# Substitutions in a minibinder against a Tistrella effector binding domain protein

The binder covers a surface formed mainly by two loops of the target, a bacterial transcription activator effector binding domain-containing protein from Tistrella. The side chains there are mostly nonpolar.

Target sequence: MTDIATPPPGFSRCRSGGFAVTGLAAIVSNDDPDAIGALWGRWFAERPLEGRPCAEAATFAVYDRYQGDHSAPFRLTIGRVLVPGLAVPDGLIRIDLAAADFLVLQTAGPQPAALAAGWARIWQTLPDRAFRADFDRWPDAEPDRADIHVELRA

Starting binder, 66 residues: NSNEETRPEIERIEALLRELEADGHPDAEPIRAHFEDIVENVDDVEERRARLRFVIKILEDLLAAR

Here is the predicted structure of the unmutated complex.
């Protein structure tokens, strides 16, 4: 059990209701950053949800199916929240994220370095996480901002 | 209350949805349900306005693409 009654400096605590992300997915690891970069490259090049009605003005990077801690493989999904009820386009997957409590760390500045520094801090500060599903939220209007969401155990 | 504070957005969405529905667009029904959920369940006025304005953008983009 992670005992976070008071969030560490720079973090806030947030309850999130359940939602779904639809996007491109791959099994990757932090030890192979080229694989992570390749999935982002496909996302930008293929624009697989261009023209589809989205429920949020943001892009999500979802981390789930961890095979261990942050040093082990996991699934990365890059996608968006579609208006509920829309079909999942061919070649994409839908991930249903359960309602959960998160610690949120806002990162801002040159990316991806600011995000990477945020995650490095999380790895050092929060070793006892749920490891179920975490995500970064990239608001459309603020390209230098990404908000890391780390799931807390129930 | 909240409906009065976001009436311009609601009225715009209703007009755009009527247009999309008249076209028989397959996304019209899901978007209407999403719009109604925002009106019913999003209590914070600024969050509600932001979400409704994004629905307007979605509808305008779909209608412009026909």
């Amino acid at each position: 059990m992670t005992d976070i009654a008071t969030p560490p400096p720079g973090f806030s605590r947030c309850r999130s209701g359940g939602f779904a992300v639809t996007g491109l997915a791959a099994i990757v690891s932090n030890d192979d950053p080229d694989a992570i970069g390749a999935l982002w490259g496909r996302w930008f090049a293929e624009r697989p949800l261009e023209g589809r009605p989205c429920a949020e003005a943001a892009t999500f990077a979802v981390y789930d199916r961890y095979q261990g801690d942050h040093s082990a493989p996991f699934r990365l999904t890059i996608g968006r929240v579609l208006v509920p009820g829309l079909a999942v386009p061919d070649g994409l997957i839908r991930i249903d994220l359960a309602a959960a409590d998160f610690l949120v760390l806002q990162t801002a500045g040159p990316q991806p370095a600011a995000l990477a520094a945020g995650w490095a801090r999380i790895w050092q500060t929060l070793p006892d996480r749920a490891f179920r599903a975490d995500f970064d939220r990239w608001p459309d209007a603020e390209p230098d901002r990404a908000d890391i969401h780390v799931e807390l155990r129930a | 209350n909240s409906n009065e504070e976001t009436r311009p957005e609601i009225e715009r969405i209703e007009a755009l949805l009527r247009e999309l529905e008249a076209d028989g667009h397959p996304d019209a029904e899901p978007i209407r349900a999403h719009f109604e959920d925002i009106v019913e369940n999003v209590d914070d006025v600024e969050e509600r306005r932001a979400r409704l304005r994004f629905v307007i953008k979605i509808l305008e983009d779909l209608l412009a693409a026909r």

Initially, the binder's second helix lies against target Pro53, Ala55, Val83 and Leu86, while its third helix follows the target loop from Pro53 to Ala57. All structures and outcomes here are computed predictions, with no binding measurements behind them. Each variant makes substitutions in the best binder so far, called the incumbent.

1. P30I replaces the second-helix proline that rests on target Leu86. In our computational screen, it is predicted to weaken binding, so Pro30 stays. The variant has no reliable bound model; the compact proline ring may fit beside this loop better than a branched side chain.

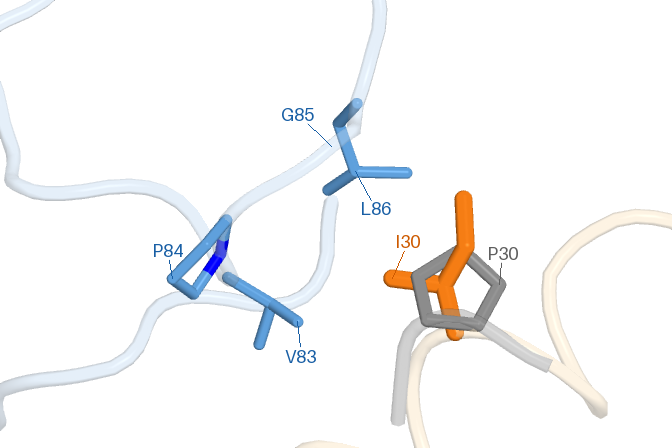
P30I beside target Val83 to Leu86, with the old side chain gray, the new one orange and target residues blue. In every panel, a dashed line is a polar contact in that particular model; the text follows the consensus of the predictions, so the two can differ.

2. I31V shortens a second-helix side chain that touches target Pro53. If tested, it should come out ahead of the incumbent, and it is carried forward. Val31 keeps the same contact, so the contacts do not explain the gain, though a smaller residue may let the helix settle more comfortably.

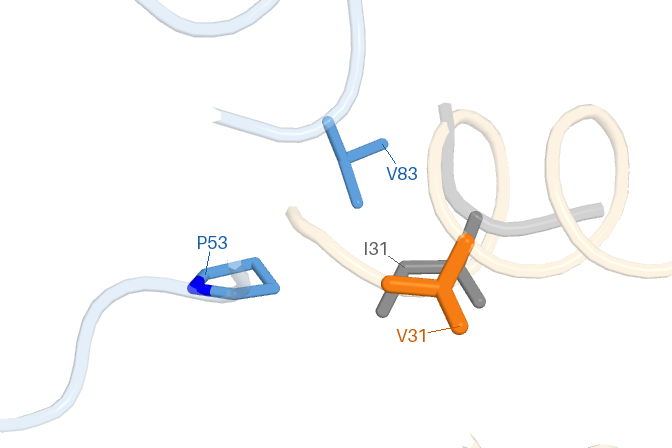
I31V with target Pro53 and Val83.

3. P30W puts tryptophan in place of the proline against target Leu86. This variant is one to drop, with far worse predicted binding. Its position on the target is uncertain, again suggesting that binder position 30 has little room or depends on proline's backbone constraint.

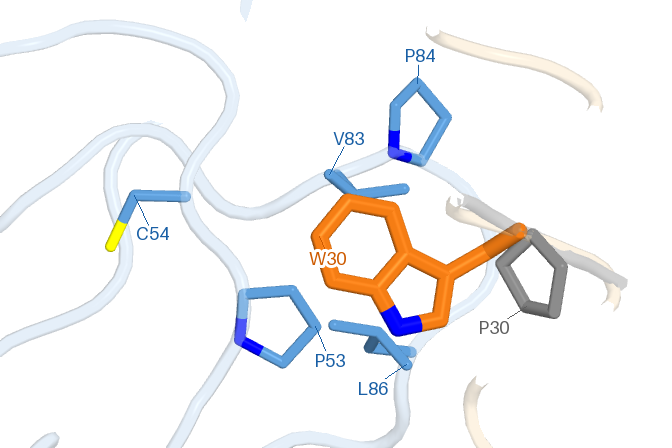
P30W overlaid on the earlier design's pose, near target Pro53, Val83 and Leu86.

4. H34W enlarges the second-helix histidine that contacts target Ala55 and Val83. Predicted binding goes down sharply, and the incumbent stands. No dependable pose emerges, possibly because the interface, as arranged in this design, cannot accommodate the larger ring.

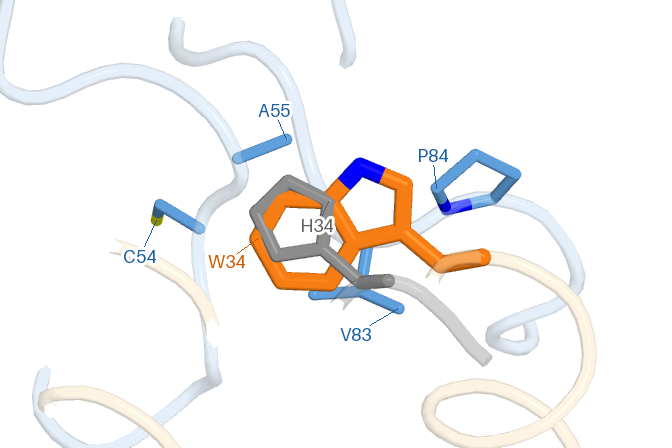
H34W with target Cys54, Ala55, Val83 and Pro84.

5. N1M, V42I and F54R come together. Binder Asn1 and Val42 sit in loops without steady target contact, while Phe54, on the third helix, lies against target Cys54, Glu56 and Ala57. The combination is predicted to strengthen binding, and all three are kept. Binder Arg54 hydrogen-bonds to the backbone of target Cys54 and touches Ala57, although it approaches the like-charged target Arg80. Binder His34 loses its contact with target Ala55. The hydrogen bond is a plausible source of the gain, but no substitution is isolated here.

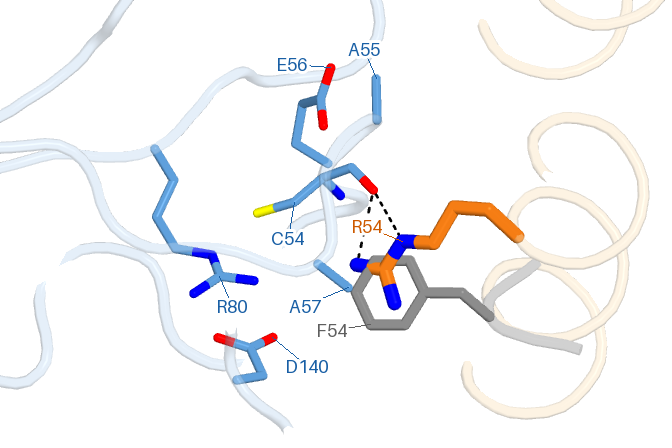
F54R with target Cys54 to Ala57, Arg80 and Asp140.

6. R54Y removes the arginine that bonds to the target Cys54 backbone and touches Ala57. In a test it should finish about level with the incumbent, which is retained. Tyr54 lies against target Cys54, Glu56 and Ala57 and hydrogen-bonds to Arg80, while binder His34 trades target Pro84 for Ala55. Ring packing and a neutral partner for Arg80 may offset the lost backbone bond.

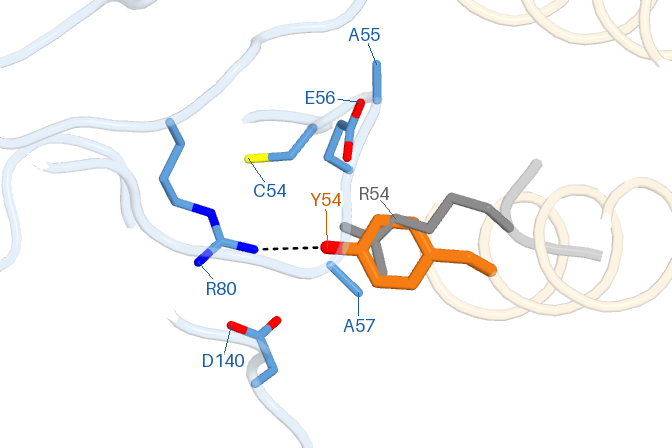
R54Y with target Cys54 to Ala57, Arg80 and Asp140.

7. P30Y, V31I and E46D alter, respectively, the proline on target Leu86, the valine on target Pro53 and a third-helix glutamate with no lasting target contact. The variant is dropped, as it is expected to bind far worse. It cannot be placed with confidence. Earlier results cast suspicion on both the bulk at position 30 and the return to Ile31, but the effects cannot be separated.

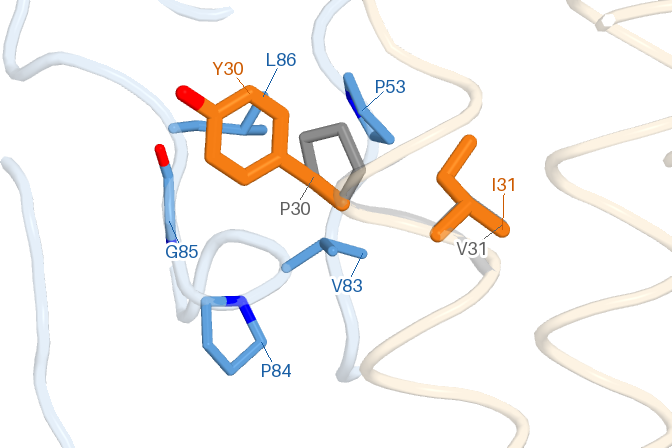
P30Y and V31I overlaid on the earlier design's pose, near target Pro53 and Val83 to Leu86.

8. R54K exchanges the arginine at target Cys54 and Ala57 for another positive residue. Modelled binding falls steeply, so Arg54 remains. No trustworthy pose results. Charge alone appears insufficient, perhaps because lysine lacks arginine's flat, hydrogen-bonding guanidinium group.

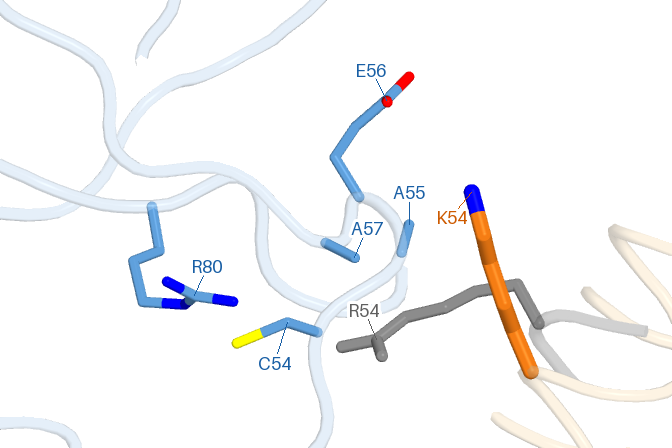
R54K with target Cys54 to Ala57 and Arg80.

9. R54A cuts the same arginine, bonded to target Cys54, back to a methyl group. The screen predicts much weaker binding, and the substitution is discarded. The bound arrangement is unresolved; alanine presumably supplies neither arginine's hydrogen bond nor an aromatic ring's packing.

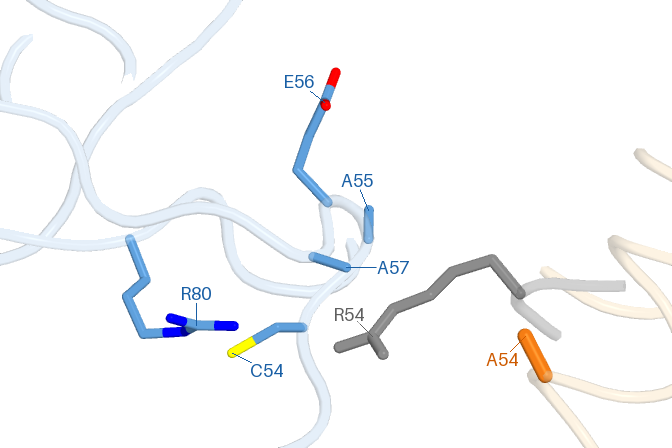
R54A with target Cys54 to Ala57 and Arg80.

10. H34Y, R54A and I58L change the histidine on target Val83 and Pro84, the arginine at target Cys54 and Ala57, and the third-helix isoleucine on target Pro53. If tested, this variant should fall far behind the incumbent, which stays. It yields no credible contacts. R54A is very damaging alone, so little can be learned about the other two substitutions.

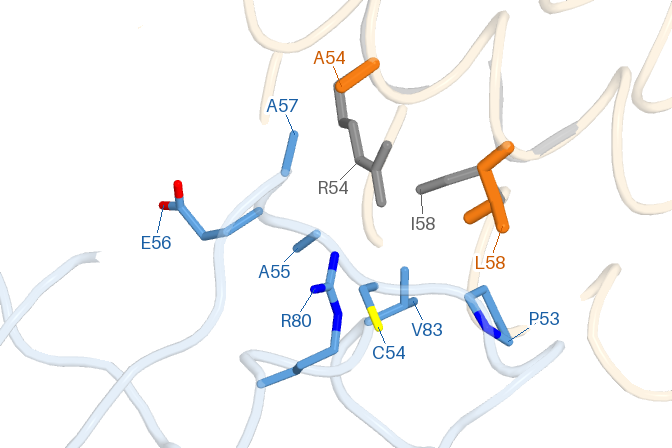
I58L and R54A overlaid on the earlier design's pose, near target Pro53 to Ala57, Arg80 and Val83.

11. I58L alone moves the branch point of the side chain touching target Pro53. It is another to drop, with much poorer computed binding. The model finds no settled pose. Since leucine matches isoleucine in size and is similarly nonpolar, shape probably matters here.

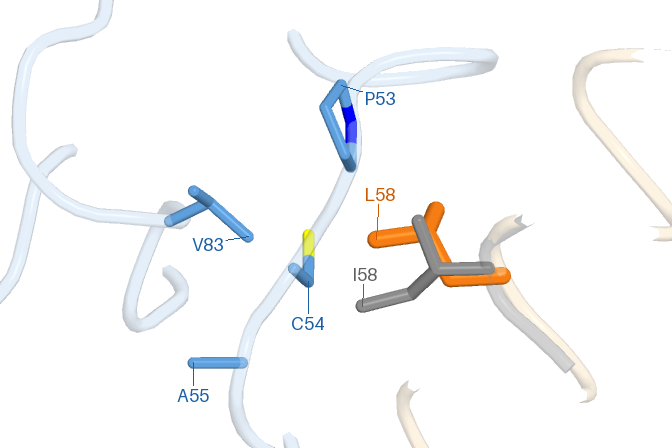
I58L overlaid on the earlier design's pose, near target Pro53 to Ala55 and Val83.

12. H34W is made again, now in an incumbent whose His34 touches target Val83 and Pro84. Predicted binding goes up, and Trp34 is carried forward. Its broad ring keeps both contacts and adds target Ala55, bridging the two loops. This design differs from variant 4 only by N1M, V42I and F54R, so the benefit depends on that background. Arg54 is the likeliest influence, being the only one of the three at the interface.

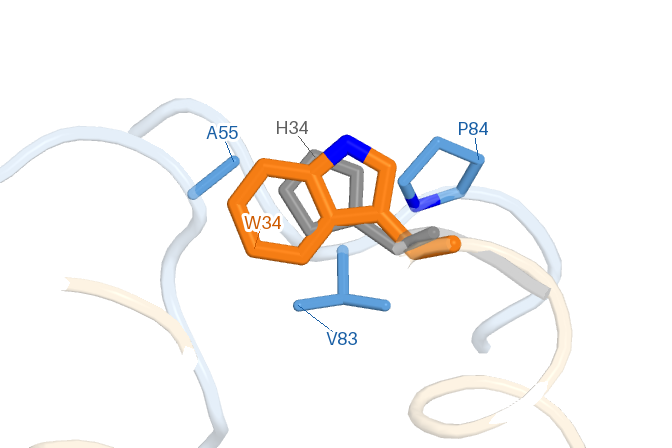
H34W with target Ala55, Val83 and Pro84.

13. L62E places a negative charge at a third-helix leucine that only grazes target Gly51. The screen predicts greatly weakened binding, so Leu62 stays. No reliable complex forms in the model. So slight a contact hardly explains the loss; leucine may instead support the binder's own helix packing.

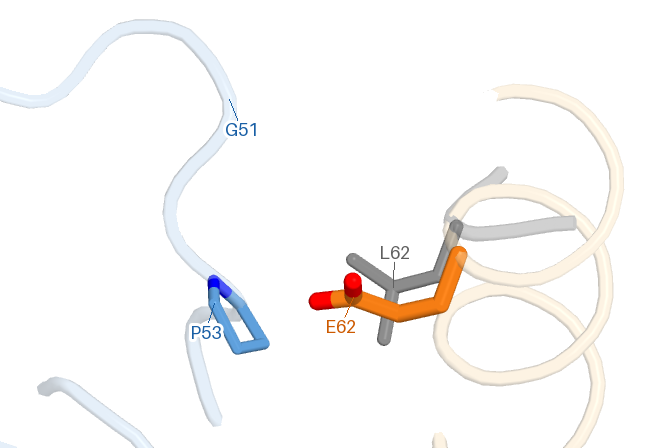
L62E with target Gly51 and Pro53.

14. R54N substitutes a short amide for the arginine that reaches target Cys54 and Ala57. In a test it should trail the incumbent by a wide margin, and it is not kept. Its placement is uncertain. Asparagine can donate hydrogen bonds but may be too short to reach and cover this loop.

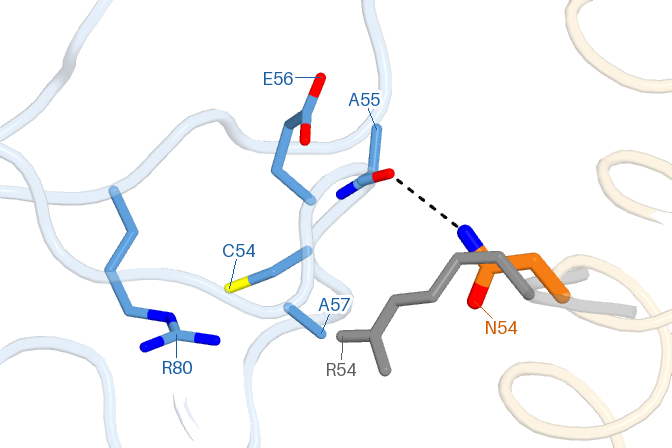
R54N with target Cys54 to Ala57 and Arg80.

15. W34I replaces the ring spanning target Ala55, Val83 and Pro84 with a branched aliphatic group. The variant is set aside, being predicted to bind far worse. It has no convincing pose, which suggests that nonpolar character cannot make up for the loss of a broad, flat surface.

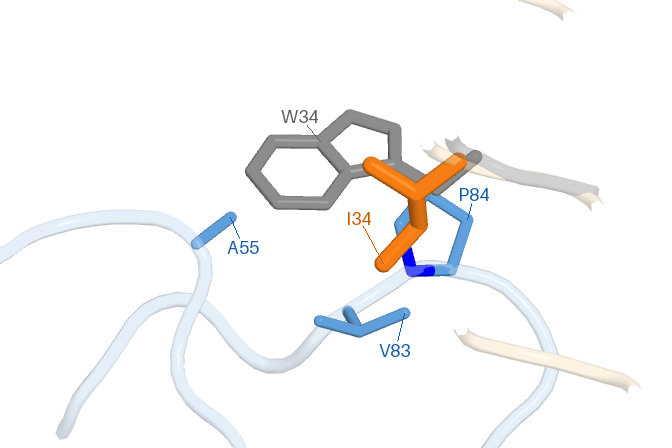
W34I overlaid on the earlier design's pose, near target Ala55, Val83 and Pro84.

16. R54H puts an imidazole where arginine bonds to target Cys54 and touches Ala57. Computed binding drops markedly, and Arg54 is retained. His54 preserves the backbone hydrogen bond but touches target Ala55 instead of Ala57. Binder Asp27 gains a contact with target Leu86, and binder Pro30 with target Gly85. The bond alone is evidently not enough, and making it with a shorter side chain may shift the binder unfavorably.

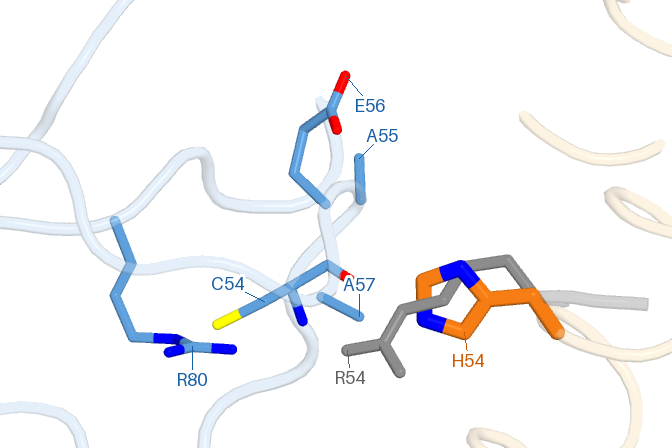
R54H with target Cys54 to Ala57 and Arg80.

17. L62K introduces a positive charge at the leucine that brushes target Gly51. The screen predicts far weaker binding, leaving the incumbent in place. The pose is again uncertain. Since both charges fare badly, loss of nonpolar packing is a likelier cause than a particular repulsion.

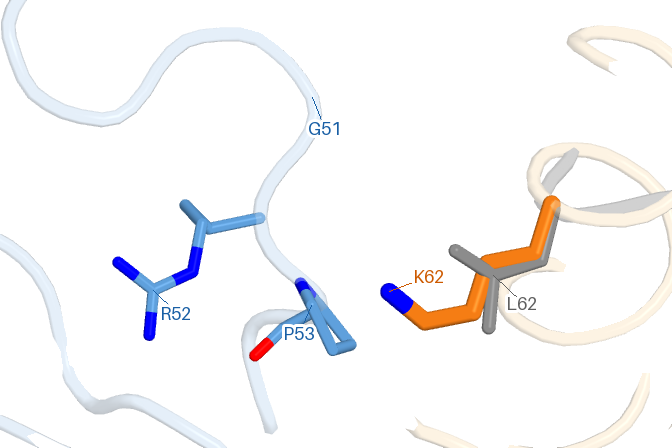
L62K overlaid on the earlier design's pose, near target Gly51, Arg52 and Pro53.

The best design overall is variant 12, which carries N1M, I31V, H34W, V42I and F54R. It is predicted to bind far better than the starting design, and its interface is modelled with confidence.

Final sequence: MSNEETRPEIERIEALLRELEADGHPDAEPVRAWFEDIVENIDDVEERRARLRRVIKILEDLLAAR

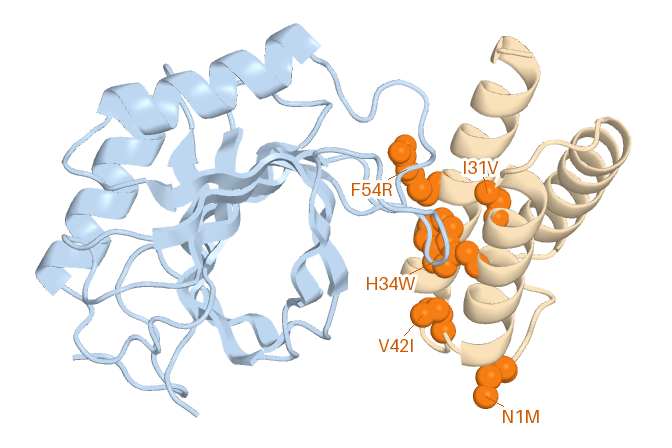
The final complex, with the target pale blue, the binder pale orange and side chains that differ from the start as orange spheres.

Against this target, the predictions favor closely fitted packing around target Pro53, supplied by binder Asp27, Val31 and Ile58. Valine is preferred to isoleucine at position 31, and isoleucine to leucine at 58. Binder position 30 does best as proline against target Leu86. Tryptophan at 34 bridges target Ala55, Val83 and Pro84, but helps only in the background containing Met1, Ile42 and Arg54.

At binder position 54, the predictions favor a large side chain that both touches target Ala57 and makes a hydrogen bond: arginine to the target Cys54 backbone or, about equally when tried alongside His34, tyrosine to target Arg80. They disfavor lysine, alanine, asparagine and histidine at 54, bulkier residues at 30, isoleucine at 34, and either charge in place of Leu62.